The target is a DUF4352 domain-containing protein from Micrococcus.

Target sequence: MAGLTTPDGESLIEFTINDISTEVTCTEPDPTAPENGSLVALEAELEVFPGADDQYVDGEILNGGRFRFIGEDGETFSGDLATLATYSCIPIADLLKTDIGEGEKSSGVILLDVPAESGVLLLEEPMSGNKWEWEL

Starting nanobody sequence: EVQLVESGGGLVQAGGSLRLSCAASGFTFDNTITTWYRQAPGKEREWVAAILPGDLIFYADSVKGRFTISRDNSKNTVYLQMNSLKPEDTAVYYCNVRTGDPDLPENNYWGQGTQVTVSS

Predicted complex (target, then binder):
Amino acid sequence: MAGLTTPDGESLIEFTINDISTEVTCTEPDPTAPENGSLVALEAELEVFPGADDQYVDGEILNGGRFRFIGEDGETFSGDLATLATYSCIPIADLLKTDIGEGEKSSGVILLDVPAESGVLLLEEPMSGNKWEWEL
Amino acid sequence: EVQLVESGGGLVQAGGSLRLSCAASGFTFDNTITTWYRQAPGKEREWVAAILPGDLIFYADSVKGRFTISRDNSKNTVYLQMNSLKPEDTAVYYCNVRTGDPDLPENNYWGQGTQVTVSS
Repeated sequence: MAGLTTPDGESLIEFTINDISTEVTCTEPDPTAPENGSLVALEAELEVFPGADDQYVDGEILNGGRFRFIGEDGETFSGDLATLATYSCIPIADLLKTDIGEGEKSSGVILLDVPAESGVLLLEEPMSGNKWEWEL
Repeated sequence: EVQLVESGGGLVQAGGSLRLSCAASGFTFDNTITTWYRQAPGKEREWVAAILPGDLIFYADSVKGRFTISRDNSKNTVYLQMNSLKPEDTAVYYCNVRTGDPDLPENNYWGQGTQVTVSS
């Protein structure tokens, strides 16, 4: 479990990545081919707490566009991991909803279009500078 | 009774512009993925531009900087503004909508297409 808190320790955002898979099979008709390489699926849970709006934080912390990829050679991939392929592979209803408000929670899949099957996924929150990493 | 109707196609000289429209009836573009595809004779259908909830937009490399997708929810219409047209843009253009609305009988809808022809 990860998240953002006020300086006094009150929760603003909580999220959990329950599983990561590099073997993704699309179930939608006519899925778009990945632009960067292949798809990775993160099974996630997200909750937004009262007070988040006042601190200018929201569920978009888990938006696929916030993730970066670091290759085994240590280089950060310069492309976006959120591509049309990440939205066209599985039903919209199964994707994690990040446009949720205070007092709401969501669960679903984050799809990312990555250039390699191994490396590190990096998530950074710009206001706090917090970083989270997952090895593939 | 869901319908998607494309319009705005036609014949245009290279370097010219066209604006395509995709008008929806029976549903709204809220919470949809709307994609313009095109298919030239003898070729596979390919995507060119997509607009998602929150105005997230994607373009194929072949059209970046020349095409602009937009949505007007008050008119229940998605547009594709095509500038600097080239002969290789000649194709039938299709509007595709994917929706998560559980009240609709299907989650994937296509229009009948509109022809765009770019002469040299």

Every structure and outcome below is a computed prediction, not a laboratory measurement.

## Mutant 1: T35S and F58L

The starting nanobody is the first parent. T35S trims a CDR1 residue that grazes target Leu84, while F58L removes a CDR2 ring that rests on target Ala82, Thr83, Leu84 and Tyr87. Predicted binding is greatly reduced. No reliable bound structure emerges, so the cause is uncertain, but shrinking both side chains may loosen the fit around target Leu84.

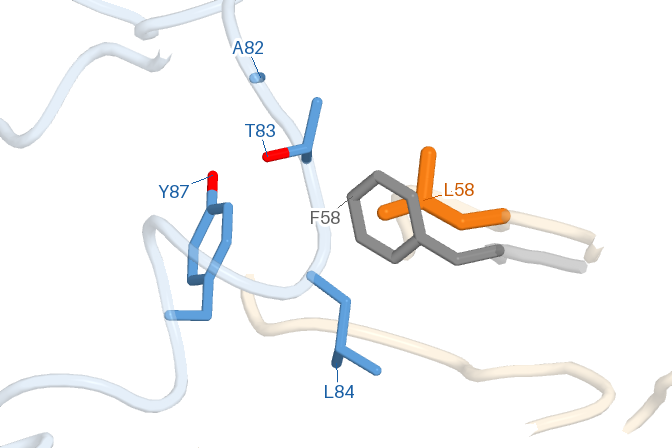
F58L is shown with the old side chain in gray, the new one in orange, and target Ala82, Thr83, Leu84 and Tyr87 in blue. Throughout, dashed lines are the polar contacts of just the one model drawn; some don't hold up in repeat predictions, and the text doesn't count them.

## Mutant 2: R98N and G100A

In CDR3, Arg98 forms a salt bridge with target Glu28 and hydrogen bonds to the target backbone at Pro29, Asp30 and Ser88, while Gly100 brushes target Ile92. With R98N and G100A, predicted binding is essentially unchanged, and the parent is retained. Binder Asn98 and Asn107 now both hydrogen-bond to target Glu28, and Ala100 lightly touches target Ile92 and Ala93. These contacts may offset the loss of the arginine.

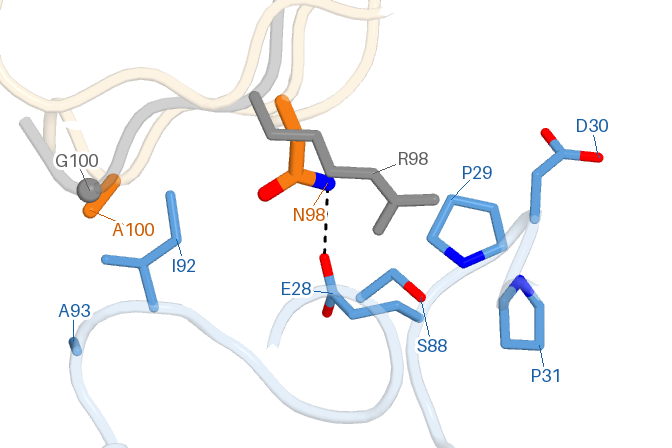
R98N and G100A appear with target Glu28, Pro29, Asp30, Ser88, Ile92 and Ala93.

## Mutant 3: F58L and N107L

F58L again removes the ring spanning target Ala82, Thr83, Leu84 and Tyr87, this time alongside N107L, at a CDR3 position just within reach of target Glu28. The pair is predicted to be damaging. Leu58 covers only target Thr83 and Leu84, and Leu107 finds no lasting partner. Binder Trp47, Ala50 and Arg98 also lose contacts with target Thr32, Leu84 and Ser88, respectively. Leucine is probably too small to replace the broad aromatic face.

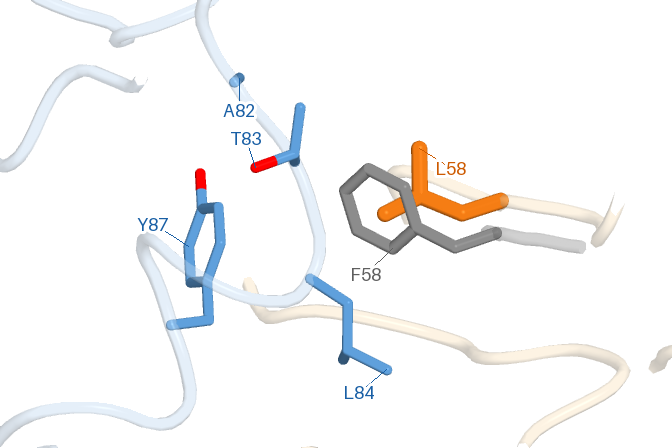
F58L is drawn beside target Ala82, Thr83, Leu84 and Tyr87.

## Mutant 4: L56D and R98A

L56D puts a charge where a CDR2 leucine leans on target Tyr87, and R98A removes the group that bonds to target Glu28 and the nearby backbone. Predicted binding is sharply reduced, and the nanobody cannot be placed with confidence. Losing a nonpolar contact and a polar network together is a plausible cause, though their shares cannot be separated.

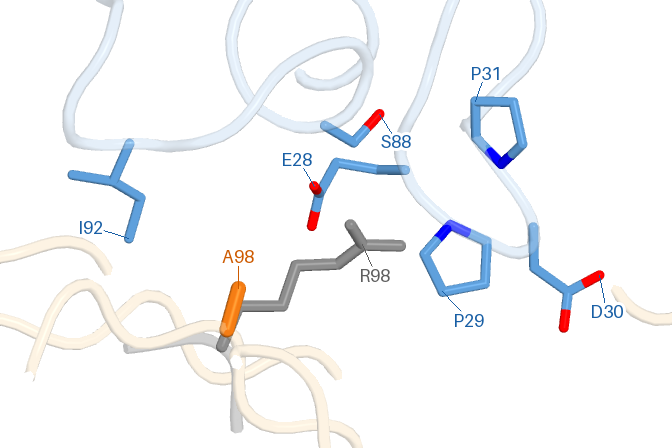
R98A is shown among target Glu28, Pro29, Asp30 and Ser88.

## Mutant 5: T35G and G100D

Binder Thr35 and Gly100 make only glancing contacts, with target Leu84 and Ile92 respectively. Combining T35G with G100D reduces predicted binding. Asp100 lies against target Ala93 and hydrogen-bonds to its backbone, but Gly35 makes no consistent contact, and Arg98 loses its salt bridge to target Glu28. The new carboxylate may compete for the arginine, or glycine may leave its own strand less well supported.

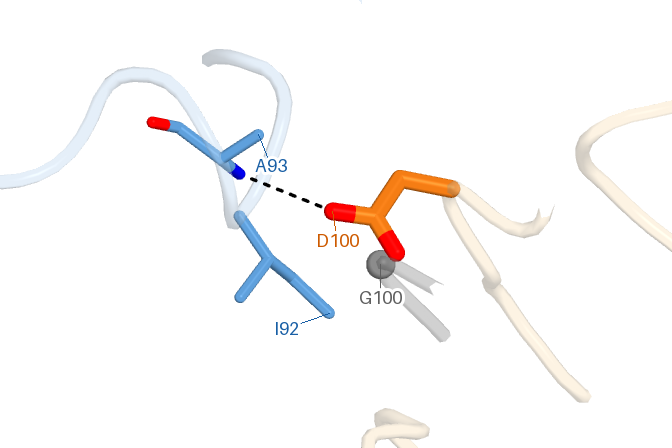
G100D appears next to target Ile92 and Ala93.

## Mutant 6: L56S and R98I

L56S replaces the leucine on target Tyr87 with a small polar residue, while R98I replaces the partner of target Glu28 with a hydrocarbon. The combination is predicted to be severely damaging and gives no dependable model of the complex. Isoleucine, like alanine and unlike asparagine, has no side-chain hydrogen bond donor, which may explain the result, although position 56 could also contribute.

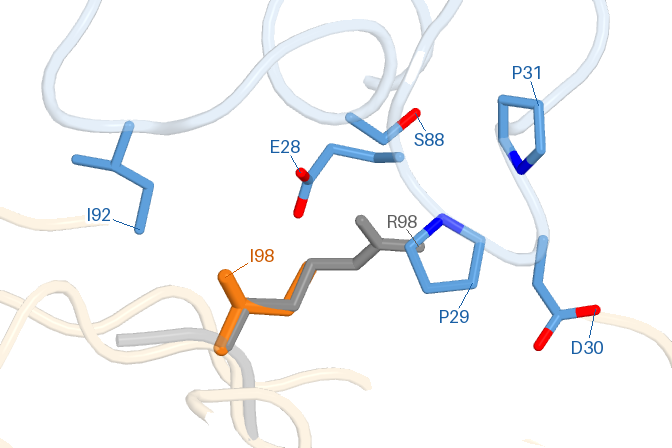
R98I is overlaid on the parent's pose, with target Glu28, Pro29, Asp30 and Ser88.

## Mutant 7: L52A and N108S

L52A shortens a CDR2 side chain that lies on target Tyr87, and N108S alters a CDR3 residue that skims target Pro29. Predicted binding is improved, and this mutant becomes the parent. Ala52 still meets target Tyr87, Ser108 has no stable contact, and Arg98 loses its hydrogen bond to target Ser88. These contacts do not explain the gain; perhaps the tyrosine fits more easily against a smaller neighbor.

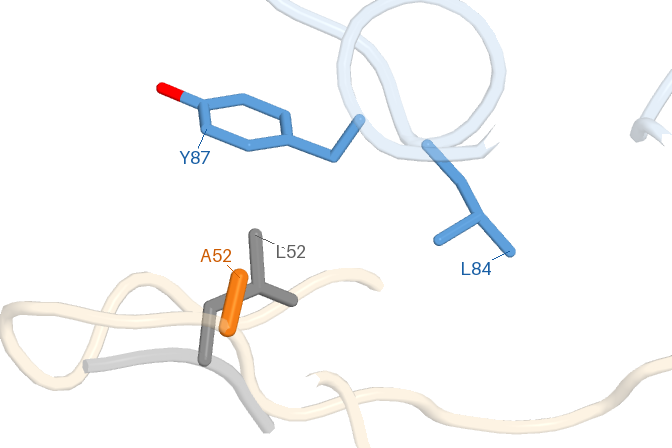
L52A is drawn with target Leu84 and Tyr87.

## Mutant 8: L56P and G100A

L56P changes the leucine beside target Tyr87, and G100A adds a methyl group where glycine scarcely reaches target Ile92. The mutations are predicted to be advantageous, and both pass into the new parent. Binder Pro56 keeps the contact with target Tyr87 and is joined there by Pro53. Ala100 settles against target Ile92 and Ala93, and Arg98 regains its bond to target Ser88. Closer nonpolar packing and stiffer loops could both contribute.

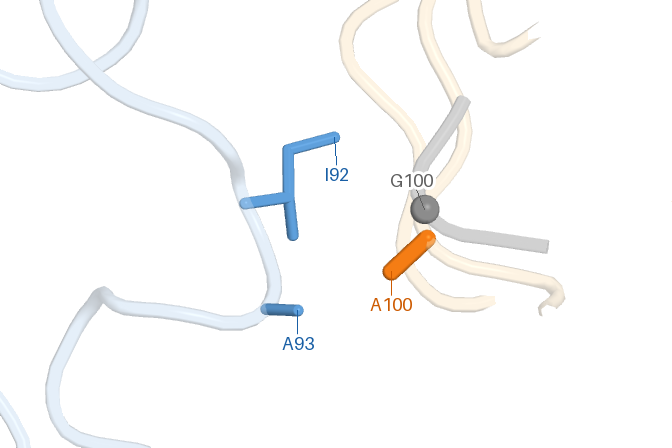
G100A is shown beside target Ile92 and Ala93.

## Mutant 9: T32N and N107Y

In this parent, Thr32 of CDR1 grazes target Ile92, and Asn107 hydrogen-bonds to target Glu28. T32N with N107Y greatly reduces predicted binding. Asn32 has no persistent contact, and Tyr107 trades the hydrogen bond for packing against target Pro29. Binder Trp47 also parts from target Thr32, and Pro53 from target Tyr87, suggesting that one or both mutations shift the whole nanobody.

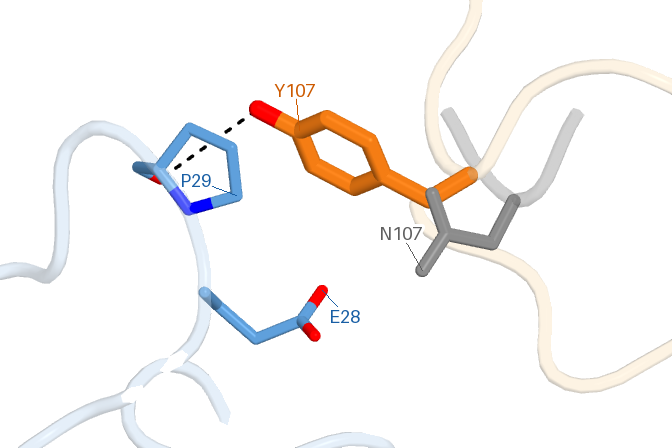
N107Y appears with target Glu28 and Pro29.

## Mutant 10: I33L and S108Y

I33L reshapes a CDR1 side chain that sits against target Tyr87 and Ile92, while S108Y enlarges a serine with no regular partner. Predicted binding improves, making this the next parent. Leu33 contacts target Leu84, Tyr87 and Ser88. Tyr108 lies over target Pro29 and Asp30 and hydrogen-bonds to the latter, while Arg98 now touches target Ser88 without a hydrogen bond. The gain may reflect a better fit to the target helix, added coverage of the target loop, or both.

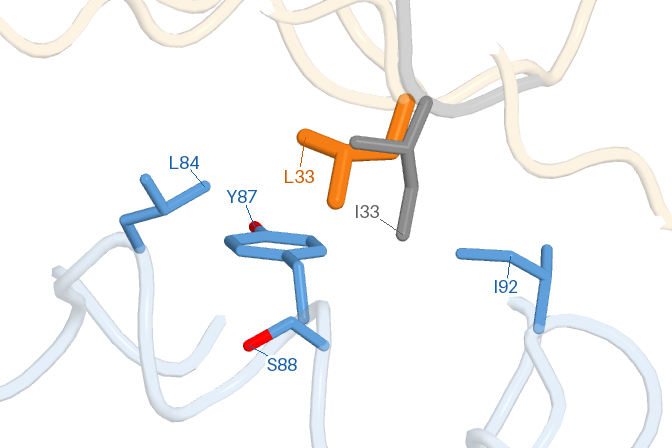
I33L is drawn among target Leu84, Tyr87, Ser88 and Ile92.

## Mutant 11: T35S and A52H

T35S removes a methyl group near target Leu84, and A52H introduces a ring where alanine meets target Tyr87. Together they are predicted to be strongly damaging. His52 still touches the tyrosine, but Ser35 loses its light contact, and binder Leu33, Trp47 and Ala50 separate from target Ser88, Thr32 and Leu84, respectively. Histidine may wedge the surfaces apart, although T35S also accompanies the large loss in mutant 1.

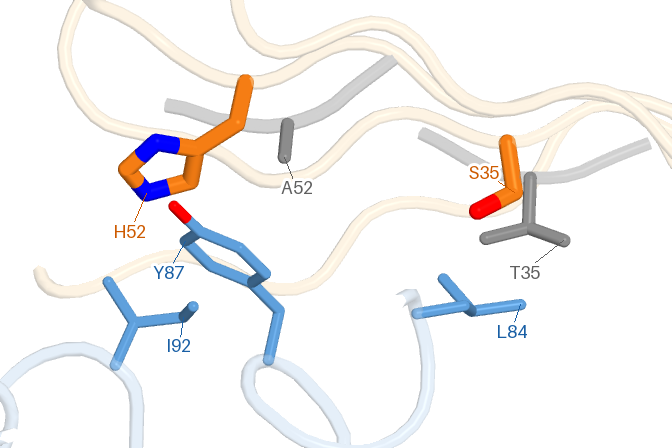
A52H and T35S are shown with target Leu84, Tyr87 and Ile92.

## Mutant 12: N107H and Y108F

N107H replaces a residue in faint contact with target Glu28 and Pro91, and Y108F removes the hydroxyl from the tyrosine that hydrogen-bonds to target Asp30. Both are predicted to be tolerated, with no gain, so the parent stays. His107 makes no firm contact, while Phe108 still covers target Pro29 and Asp30. The ring therefore seems to matter more than its hydrogen bond.

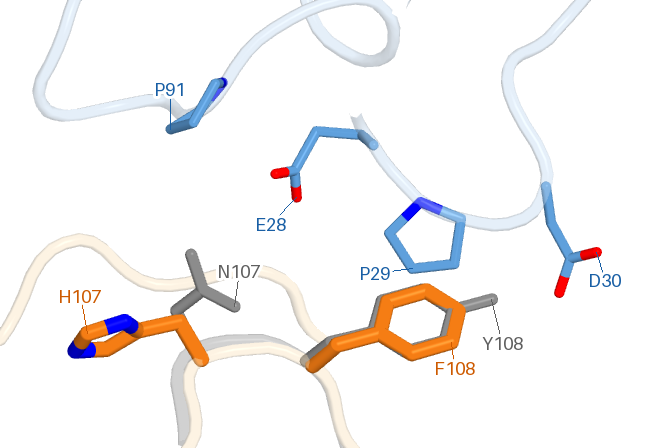
Y108F and N107H appear beside target Glu28, Pro29, Asp30 and Pro91.

## Mutant 13: T35P and A100G

T35P replaces the threonine bordering target Leu84, and A100G removes the methyl resting on target Ile92 and Ala93. Predicted binding is reduced. Pro35 has no consistent partner, and Gly100 only brushes the surface that alanine covers. The lost packing is a likely contributor, and proline, which lacks a backbone NH, may also disturb its strand.

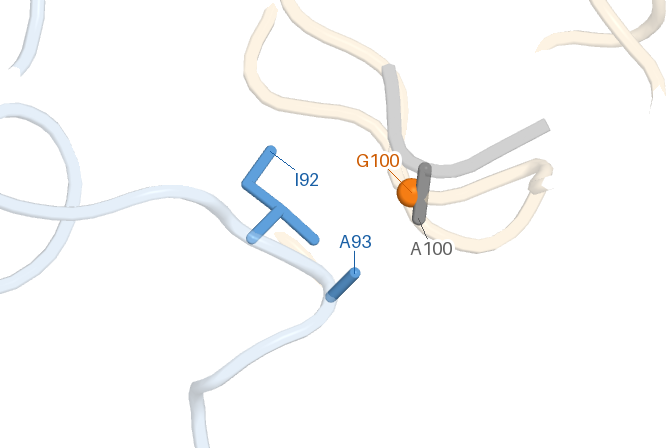
A100G is drawn next to target Ile92 and Ala93.

## Mutant 14: P56Y and F58N

In CDR2, Pro56 touches target Tyr87, and Phe58 covers target Ala82, Thr83, Leu84 and Tyr87. With P56Y and F58N, predicted binding is reduced by a wide margin. Tyr56 reaches target Ala82, Thr83 and Tyr87 and hydrogen-bonds to the Ala82 backbone, while Asn58 bonds to target Glu35. Neither packs against target Leu84, and Trp47 loses target Thr32. A ring at position 56 apparently cannot stand in for the one at 58.

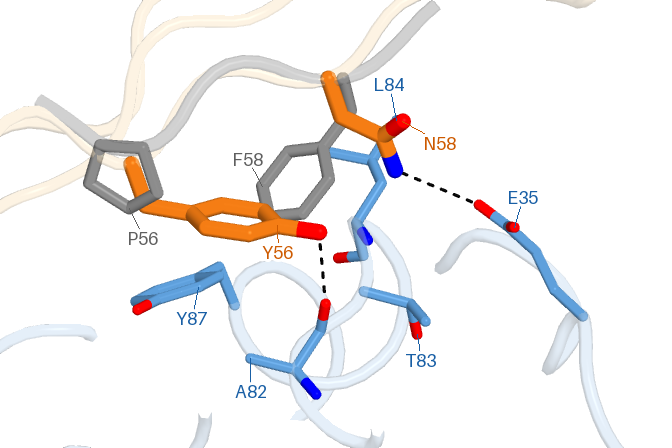
F58N and P56Y are shown with target Glu35, Ala82, Thr83, Leu84 and Tyr87.

## Mutant 15: A52L and A100G

A52L and A100G restore the starting residues at an alanine facing target Tyr87 and another facing target Ile92 and Ala93. The reversion is predicted to be damaging. Leu52 keeps its tyrosine contact, but Gly100 makes only marginal contacts, and binder Pro53 lifts away from target Tyr87 and Ile92. One or both alanines probably help the loops sit close to the target.

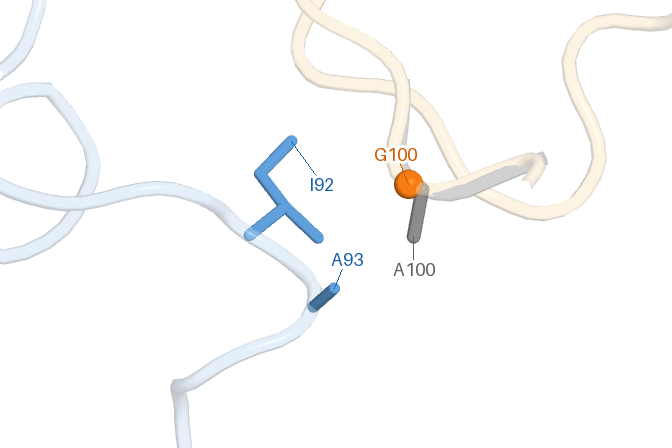
A100G appears alongside target Ile92 and Ala93.

## Mutant 16: P56R and N107M

P56R replaces the proline on target Tyr87, and N107M replaces the asparagine at the fringe of target Glu28 and Pro91. Predicted binding is about the same, and neither mutation is kept. Arg56 forms a salt bridge with target Asp80 and lies along target Ala82 and Tyr87, while Met107 has no lasting contact. The new ion pair may only repay the cost of ordering and desolvating a long, charged side chain.

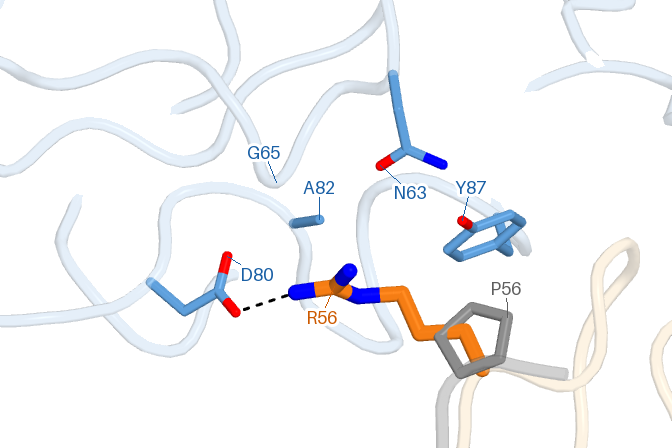
P56R is drawn with target Asp80, Ala82 and Tyr87.

## Mutant 17: P56I and N107R

P56I and N107R change the same positions, one against target Tyr87 and the other near target Glu28 and Pro91. They leave predicted binding effectively unchanged, and the parent stands. Ile56 only skims target Asn63 and Tyr87. Arg107 rests on target Pro91 and forms a salt bridge with target Glu28, but Arg98 loses its own, and Trp47 leaves target Thr32. One arginine seems simply to take over from the other.

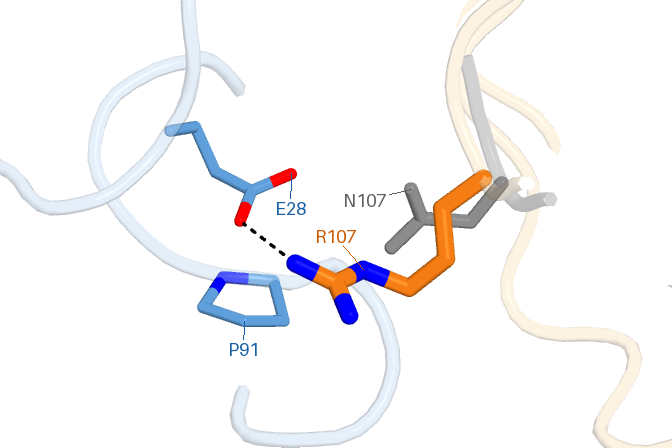
N107R is shown beside target Glu28 and Pro91.

## The final design

The best design is mutant 10, which carries I33L, L52A, L56P, G100A and N108Y relative to the start. Its predicted binding is greatly improved over that of the starting nanobody, and its interface is modelled with confidence.

Final sequence: EVQLVESGGGLVQAGGSLRLSCAASGFTFDNTLTTWYRQAPGKEREWVAAIAPGDPIFYADSVKGRFTISRDNSKNTVYLQMNSLKPEDTAVYYCNVRTADPDLPENYYWGQGTQVTVSS

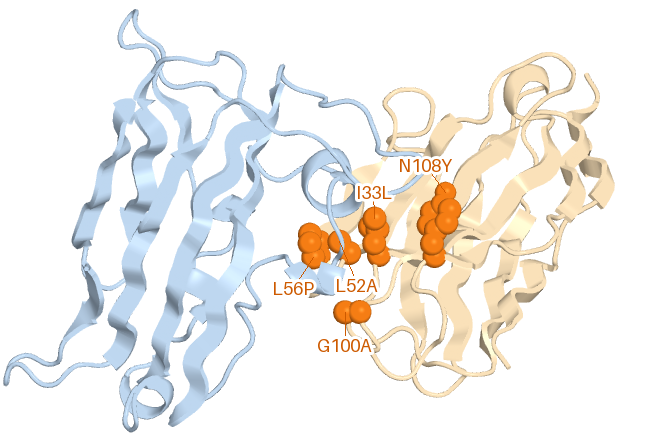
The final complex has the target in pale blue, the binder in pale orange, and the side chains that differ from the start as orange spheres.

The predictions favor a close nonpolar fit around target Leu84 and Tyr87, supplied by binder Leu33, Trp47, Ala50, Ala52, Pro53, Pro56 and Phe58. Position 58 appears to need an aromatic ring, and alanine suits both position 52 and position 100, which faces target Ile92 and Ala93. At the target loop from Glu28 to Asp30, they favor a hydrogen bond donor such as arginine at binder position 98 and a ring, either tyrosine or phenylalanine, at 108.

The predictions discourage replacing binder Thr35 or Phe58, enlarging position 52, making 98 nonpolar, or placing an acid at 100. Positions 56 and 107 accept several side chains, but new salt bridges there bring no evident gain. Because every mutant pairs two mutations, each of these preferences remains an inference.